# A nanobody against the strand and helix of a C-type lectin domain

The binder covered a surface where a strand near the target's N-terminus lay beside a helix, with hydrophobic side chains among acidic ones. The target was a C-type lectin domain-containing protein from Characiphysae, possibly just one domain of it, and the binder was a 123-residue nanobody. All structures and binding outcomes here were computed, not measured.

Target: MLPLFFPDKLILINQQLTWWESLTYCRNHHHDLVSVCTEEMQLWVKEVTQNASTEHVWLGLRHDCAQRIWFWVVGSIICYQGWAPGNGTWNEDCSHEKRSGAVQSGGEQKWIELPESQKPRAFICSTYDG

Starting nanobody: QVQLVESGGGLVQAGGSLRLSCAASGFTDKPVFDGWYRQAPGKEREFVAAINIADGNTYYADSVKGRFTISRDNAKNTVYLQMNSLKPEDTAVYYCAVITLRRDGDIVLRFYWGQGTQVTVSS

This is the structural model for those sequences.
Amino acid sequence: MLPLFFPDKLILINQQLTWWESLTYCRNHHHDLVSVCTEEMQLWVKEVTQNASTEHVWLGLRHDCAQRIWFWVVGSIICYQGWAPGNGTWNEDCSHEKRSGAVQSGGEQKWIELPESQKPRAFICSTYDG
Amino acid sequence: QVQLVESGGGLVQAGGSLRLSCAASGFTDKPVFDGWYRQAPGKEREFVAAINIADGNTYYADSVKGRFTISRDNAKNTVYLQMNSLKPEDTAVYYCAVITLRRDGDIVLRFYWGQGTQVTVSS
């Protein structure tokens, strides 16, 4: 499916799942975990996280250790810089668990990197159907 | 039913001004933002401006900051886009958007679109 480049709907799921479980959920019930390629999309993500049940909310953002890049699971590379200071580095020590991206539910609502196996969290799905 | 009706488009010389309007009605979910988007031929739809209905805060794409102003008349449920210092690259179909928020279990932010109004800026 060729997506619109602008989703019709963002959905915060307060059911707390690991990152991989969250990805599976979004792909089974919606379209994908949210990708944030523009300042405008970051605005909408900030709006939906106002009532998040966890302090960090999973995004569709993941580090690939073989290629040493951060990417959106919909298939795009970083197109907008939403990282909190000290996060989103490309030279990650991959002797640790794989890393995924989350947004802070409060404060400046920037992105942070977290180990995938860290405790379950709320997450945001996107879809192109209205 | 949801209805969004844009007006105010047209042909204008570079450096000129236009004011777009969008009247909105029929929402069952709570509107939280009004916005404007545009789509030029052969390009993807892009964000132009948004206004938060509750607090009046405004947001703009970098390409229009300082030239465009979004505003809202709460009594008329109408959002406006004042476009000044227009350039040929502003030529596009402009779409009004209303963004609603539902807080029923999951939190759902949904976009509703108008049919668009053509803006053409000639050099």

Numbering runs sequentially along each chain, without an antibody scheme. In the starting model, CDR3 residues I107, L109 and F111 made backbone hydrogen bonds to the target's strand at L12, L10 and D8. F33 of CDR1 rested on the target's helix, and framework residues Y37 and F47 met the target's E40. Each mutant was built on the best design so far, called the reference, and compared with it.

## The strand pairing and the helix face

Introduced into the starting binder, I107E had no predicted effect on binding. The isoleucine had packed against the target's L12, V48 and N51. The mutant docked differently, with the glutamate near the target's like-charged D64, so the tie did not show that the original site accepted a charge. The change was not kept.

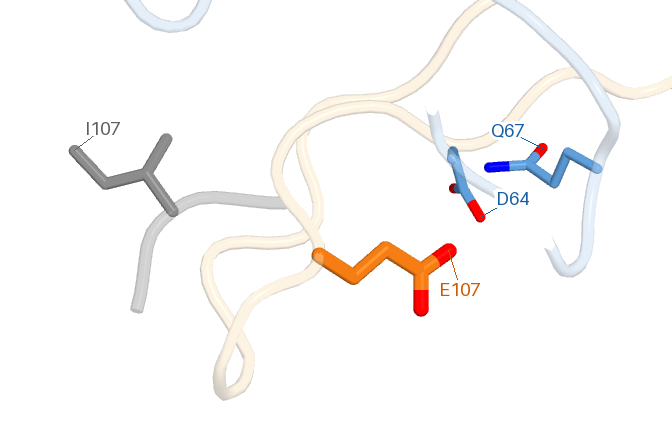
I107E near target D64 and Q67, with the old binder laid onto the new pose and the old side chain gray, the new one orange and target residues blue. Dashes in these pictures mark polar contacts in a single prediction; the text counts only contacts that most of the models share.

Set against the reference, F33W was superior in predicted binding. Tryptophan kept the phenylalanine's contacts with the target's L43, W44 and E47 and added a hydrogen bond to E47. The indole probably suited this spot because it combines a broad hydrophobic face with an NH donor. Binder G105 and D106 also gained hydrogen bonds to the target's N14. This mutant became the reference.

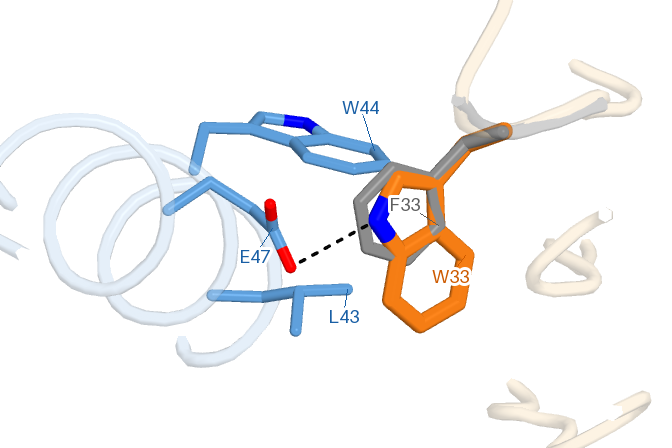
F33W with target L43, W44 and E47.

A50G with L109M was predicted to be highly detrimental to binding. A50 in CDR2 had touched the target's W44, while L109 had packed against W44, E47 and V48. The mutant could not be placed reliably, so neither the lost methyl group nor the more flexible methionine could be singled out.

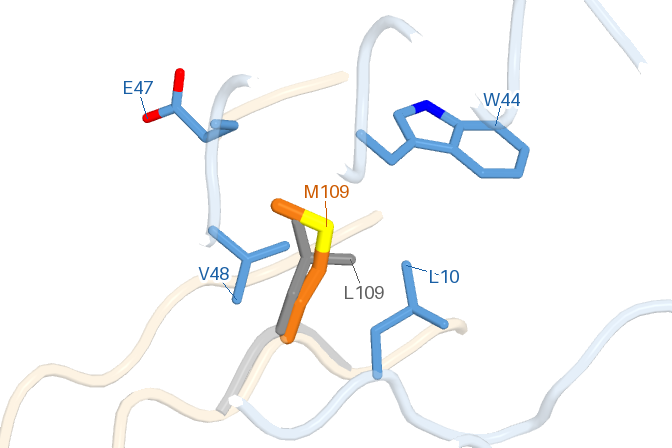
L109M with target L10, W44, E47 and V48.

With W33V and I107Y in the binder, predicted affinity fell steeply. Valine removed the ring and its hydrogen bond to the target's E47, while tyrosine added bulk where isoleucine had met the target's L12 and V48. No dependable complex emerged to separate their effects.

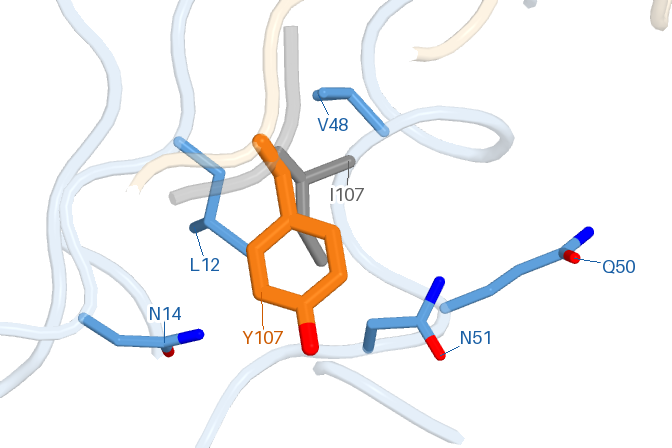
I107Y with target L12, N14, V48, Q50 and N51.

L109I and F111W, both in CDR3, together had a neutral influence on predicted binding. Both backbone hydrogen bonds survived. I109 kept the target's E47 and V48 but lost W44, whereas W111 kept W44 and added F6, K9 and L10. The larger ring may have offset the lost packing. The reference stayed as it was.

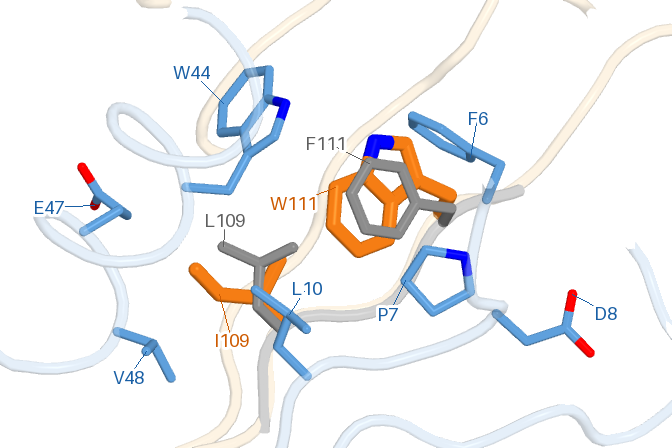
F111W and L109I with target F6, L10, W44, E47 and V48.

The modelled interaction of the I99M and L109W mutant lost much of the reference's strength. Both original side chains had pressed on the target's W44. A tryptophan may have been too large for the space at 109, but the pose was uncertain and I99M could have contributed.

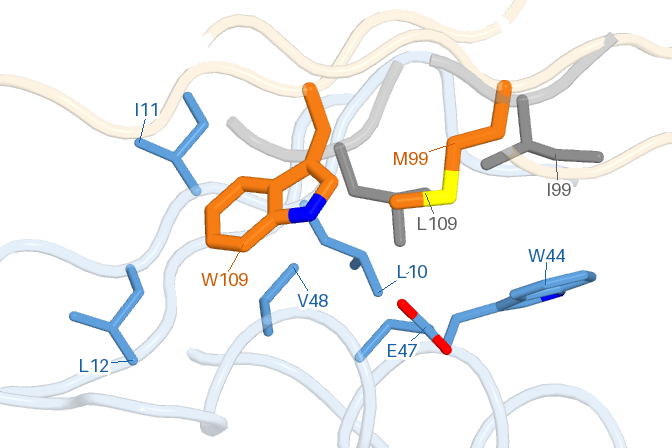
L109W and I99M laid onto the earlier design's pose, with target L10, W44, E47 and V48.

Introduced alone, W33L severely impaired predicted binding and left no reliable pose. Leucine offered neither a flat ring for the target's L43 and W44 nor a donor for its E47. Since phenylalanine had supported the starting complex without a donor, the missing ring was the likelier cause.

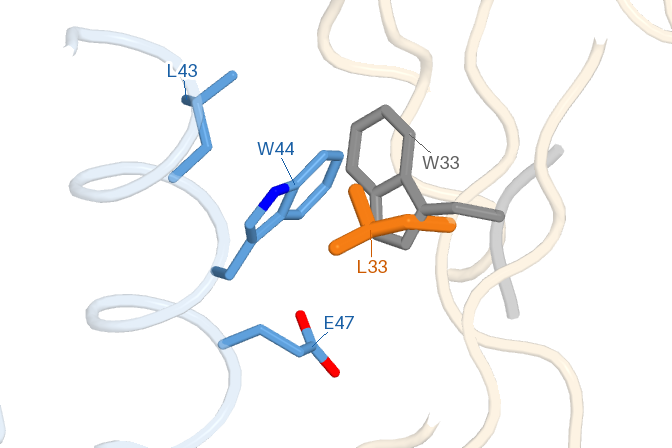
W33L with target L43, W44 and E47.

Compared with the reference, F111Q was far inferior in predicted binding. The backbone hydrogen bond to the target's D8 remained, but the side chain lost the target's W44 and touched F6 instead. Binder Y37 also lost its hydrogen bond to W44. Strand pairing apparently needed the support of hydrophobic packing here.

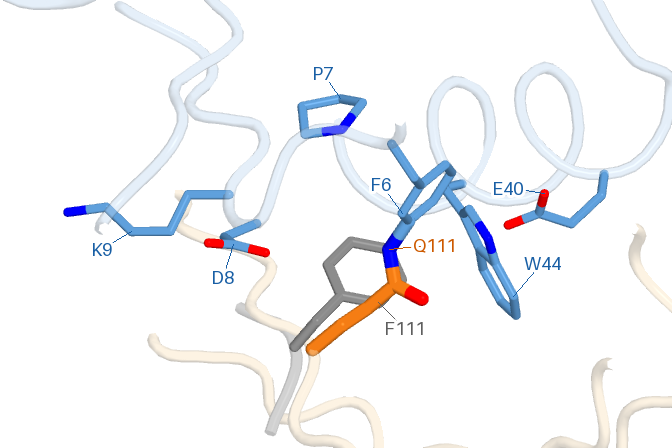
F111Q with target F6, D8, E40 and W44.

## The CDR3 turn and the contacts beside the helix

R103N was predicted to be neutral for binding. The arginine had lain against the target's N51, which the shorter asparagine only grazed. This peripheral contact seemed to contribute little, and R103 stayed.

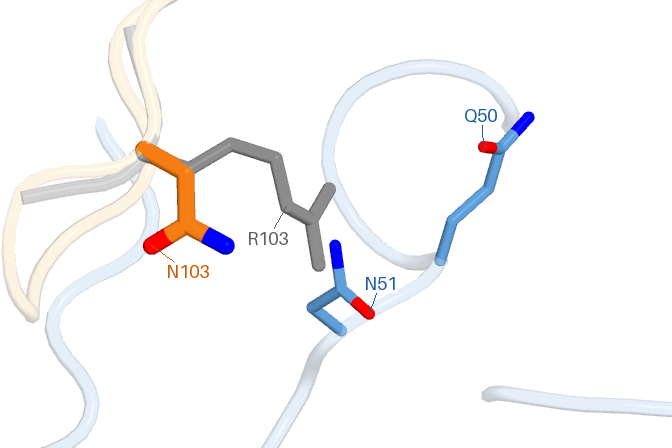
R103N with target Q50 and N51.

When D106Q was put into the binder, predicted affinity held. The aspartate had packed on the target's I13 and hydrogen-bonded to the backbone of N14, whereas glutamine lay against I11. Binder G105 lost its bond to N14, but R103 gained one to the target's N51, perhaps in compensation. The change was not adopted.

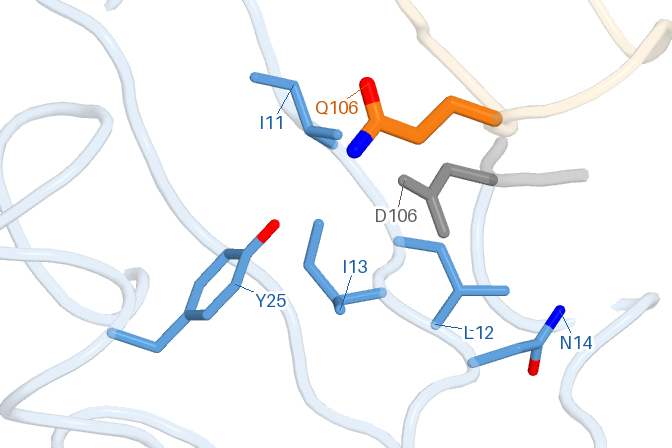
D106Q with target I11, I13 and N14.

D106S with F111Y strongly disfavored binding in the prediction, and no trustworthy pose was found. Serine shortened the side chain that had reached the target's I13 and N14. Tyrosine added a hydroxyl to the ring beside the target's W44, which could be costly if buried without a partner. Neither change was tested alone.

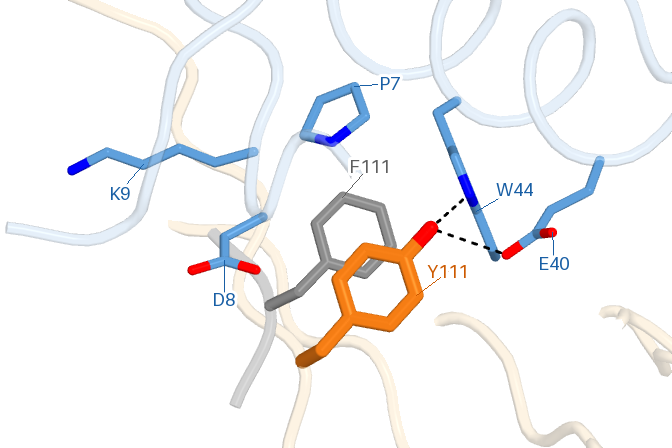
F111Y with target P7, D8, E40 and W44.

The modelled interaction of the D106E mutant kept the strength of the reference. Like glutamine, glutamate shifted to the target's I11, and the bonds from binder positions 105 and 106 to N14 disappeared. The similar results for amide and acid suggested that charge mattered little here. D106 was retained.

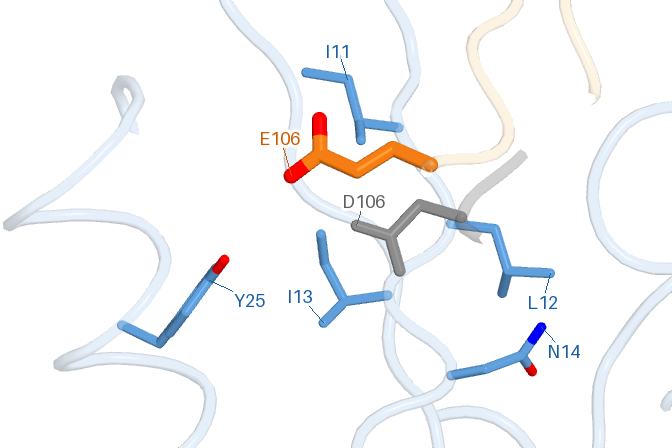
D106E with target I11, I13 and N14.

W33Q greatly impaired predicted binding, leaving the binder without a well-defined placement. Glutamine could in principle have donated a hydrogen bond to the target's E47, but had no ring to cover L43 and W44. As with leucine, the result pointed to a need for an aromatic face.

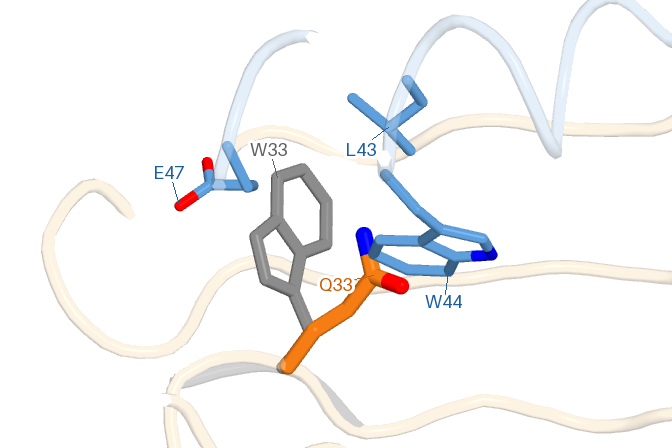
W33Q laid onto the earlier design's pose, with target L43, W44 and E47.

Against the reference, I107V with L109T was much inferior in predicted binding. Both backbone hydrogen bonds persisted, and V107 still met the target's L12 and V48. The small, polar T109, however, lost all of leucine's packing on the target's W44, E47 and V48. That made it the likelier cause, although the pair did not isolate it.

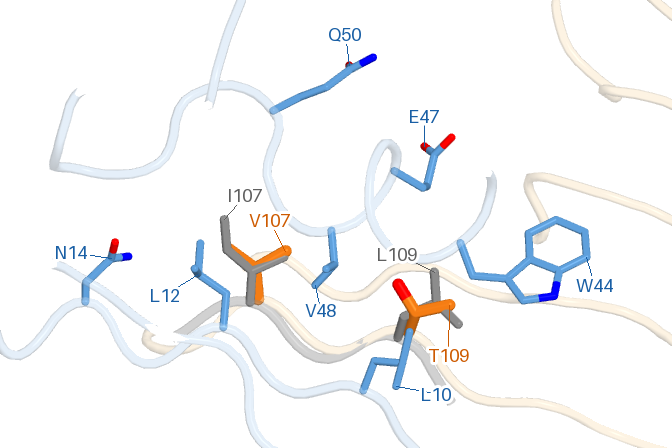
I107V and L109T with target L12, W44, E47 and V48.

D104G was predicted to be beneficial for binding. Neither residue had a lasting contact with the target, though nearby binder R103 gained a hydrogen bond to the target's N51. Glycine may have eased the CDR3 turn, but its own contacts did not explain the gain. This mutant became the reference.

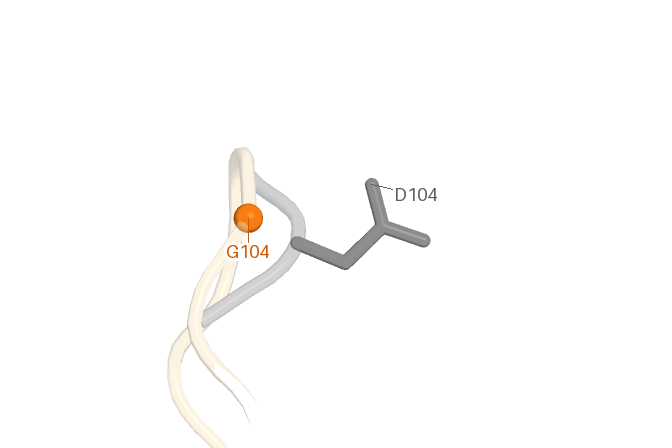
D104G, with no target residue close enough to be drawn.

With I99L and G105P added, predicted affinity rose. L99 packed on the target's W44 as isoleucine had, and P105 kept the backbone hydrogen bond to the target's N14. Binder L109 gained contact with the target's L10, and F111 and W113 with its P7, while Y37 and F111 lost its F6. Proline may have stiffened the turn, or leucine may have fitted better, and the credit could not be divided. Both were kept.

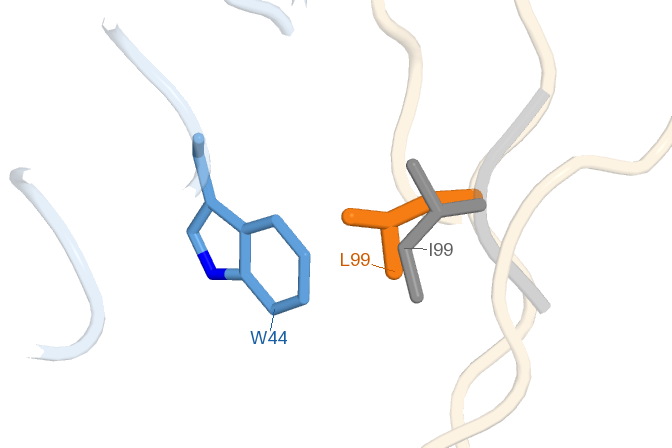
I99L with target W44.

## The assembled interface

The best design carried F33W, I99L, D104G and G105P. Its predicted binding was far better than the starting nanobody's, and its interface was modelled with confidence.

Final nanobody: QVQLVESGGGLVQAGGSLRLSCAASGFTDKPVWDGWYRQAPGKEREFVAAINIADGNTYYADSVKGRFTISRDNAKNTVYLQMNSLKPEDTAVYYCAVLTLRRGPDIVLRFYWGQGTQVTVSS

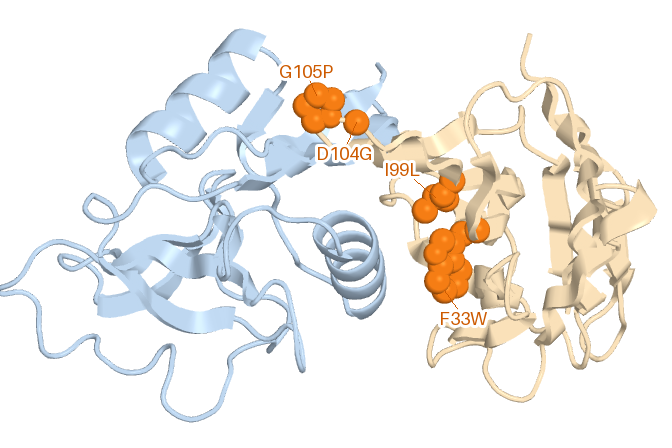
The whole final complex, with the target pale blue, the binder pale orange and side chains that differ from the start shown as orange spheres.

The predictions favored a binder that paired its backbone with the target's D8, L10 and L12 while enclosing the target's W44 with binder positions 33, 50, 99, 109 and 111. Position 33 needed an aromatic ring, preferably tryptophan, which also hydrogen-bonded to the target's E47. Position 109 suited leucine and 111 suited phenylalanine, with isoleucine and tryptophan tolerated as a pair. In the turn, the predictions favored glycine at 104, and proline at 105 together with leucine at 99, while 103 and 106 accepted the polar single changes tried.

The clearest things to avoid were a non-aromatic residue at 33 and glutamine at 111. Methionine, tryptophan or threonine at 109, and tyrosine at 107 or 111, also accompanied large predicted losses, though only alongside a second change.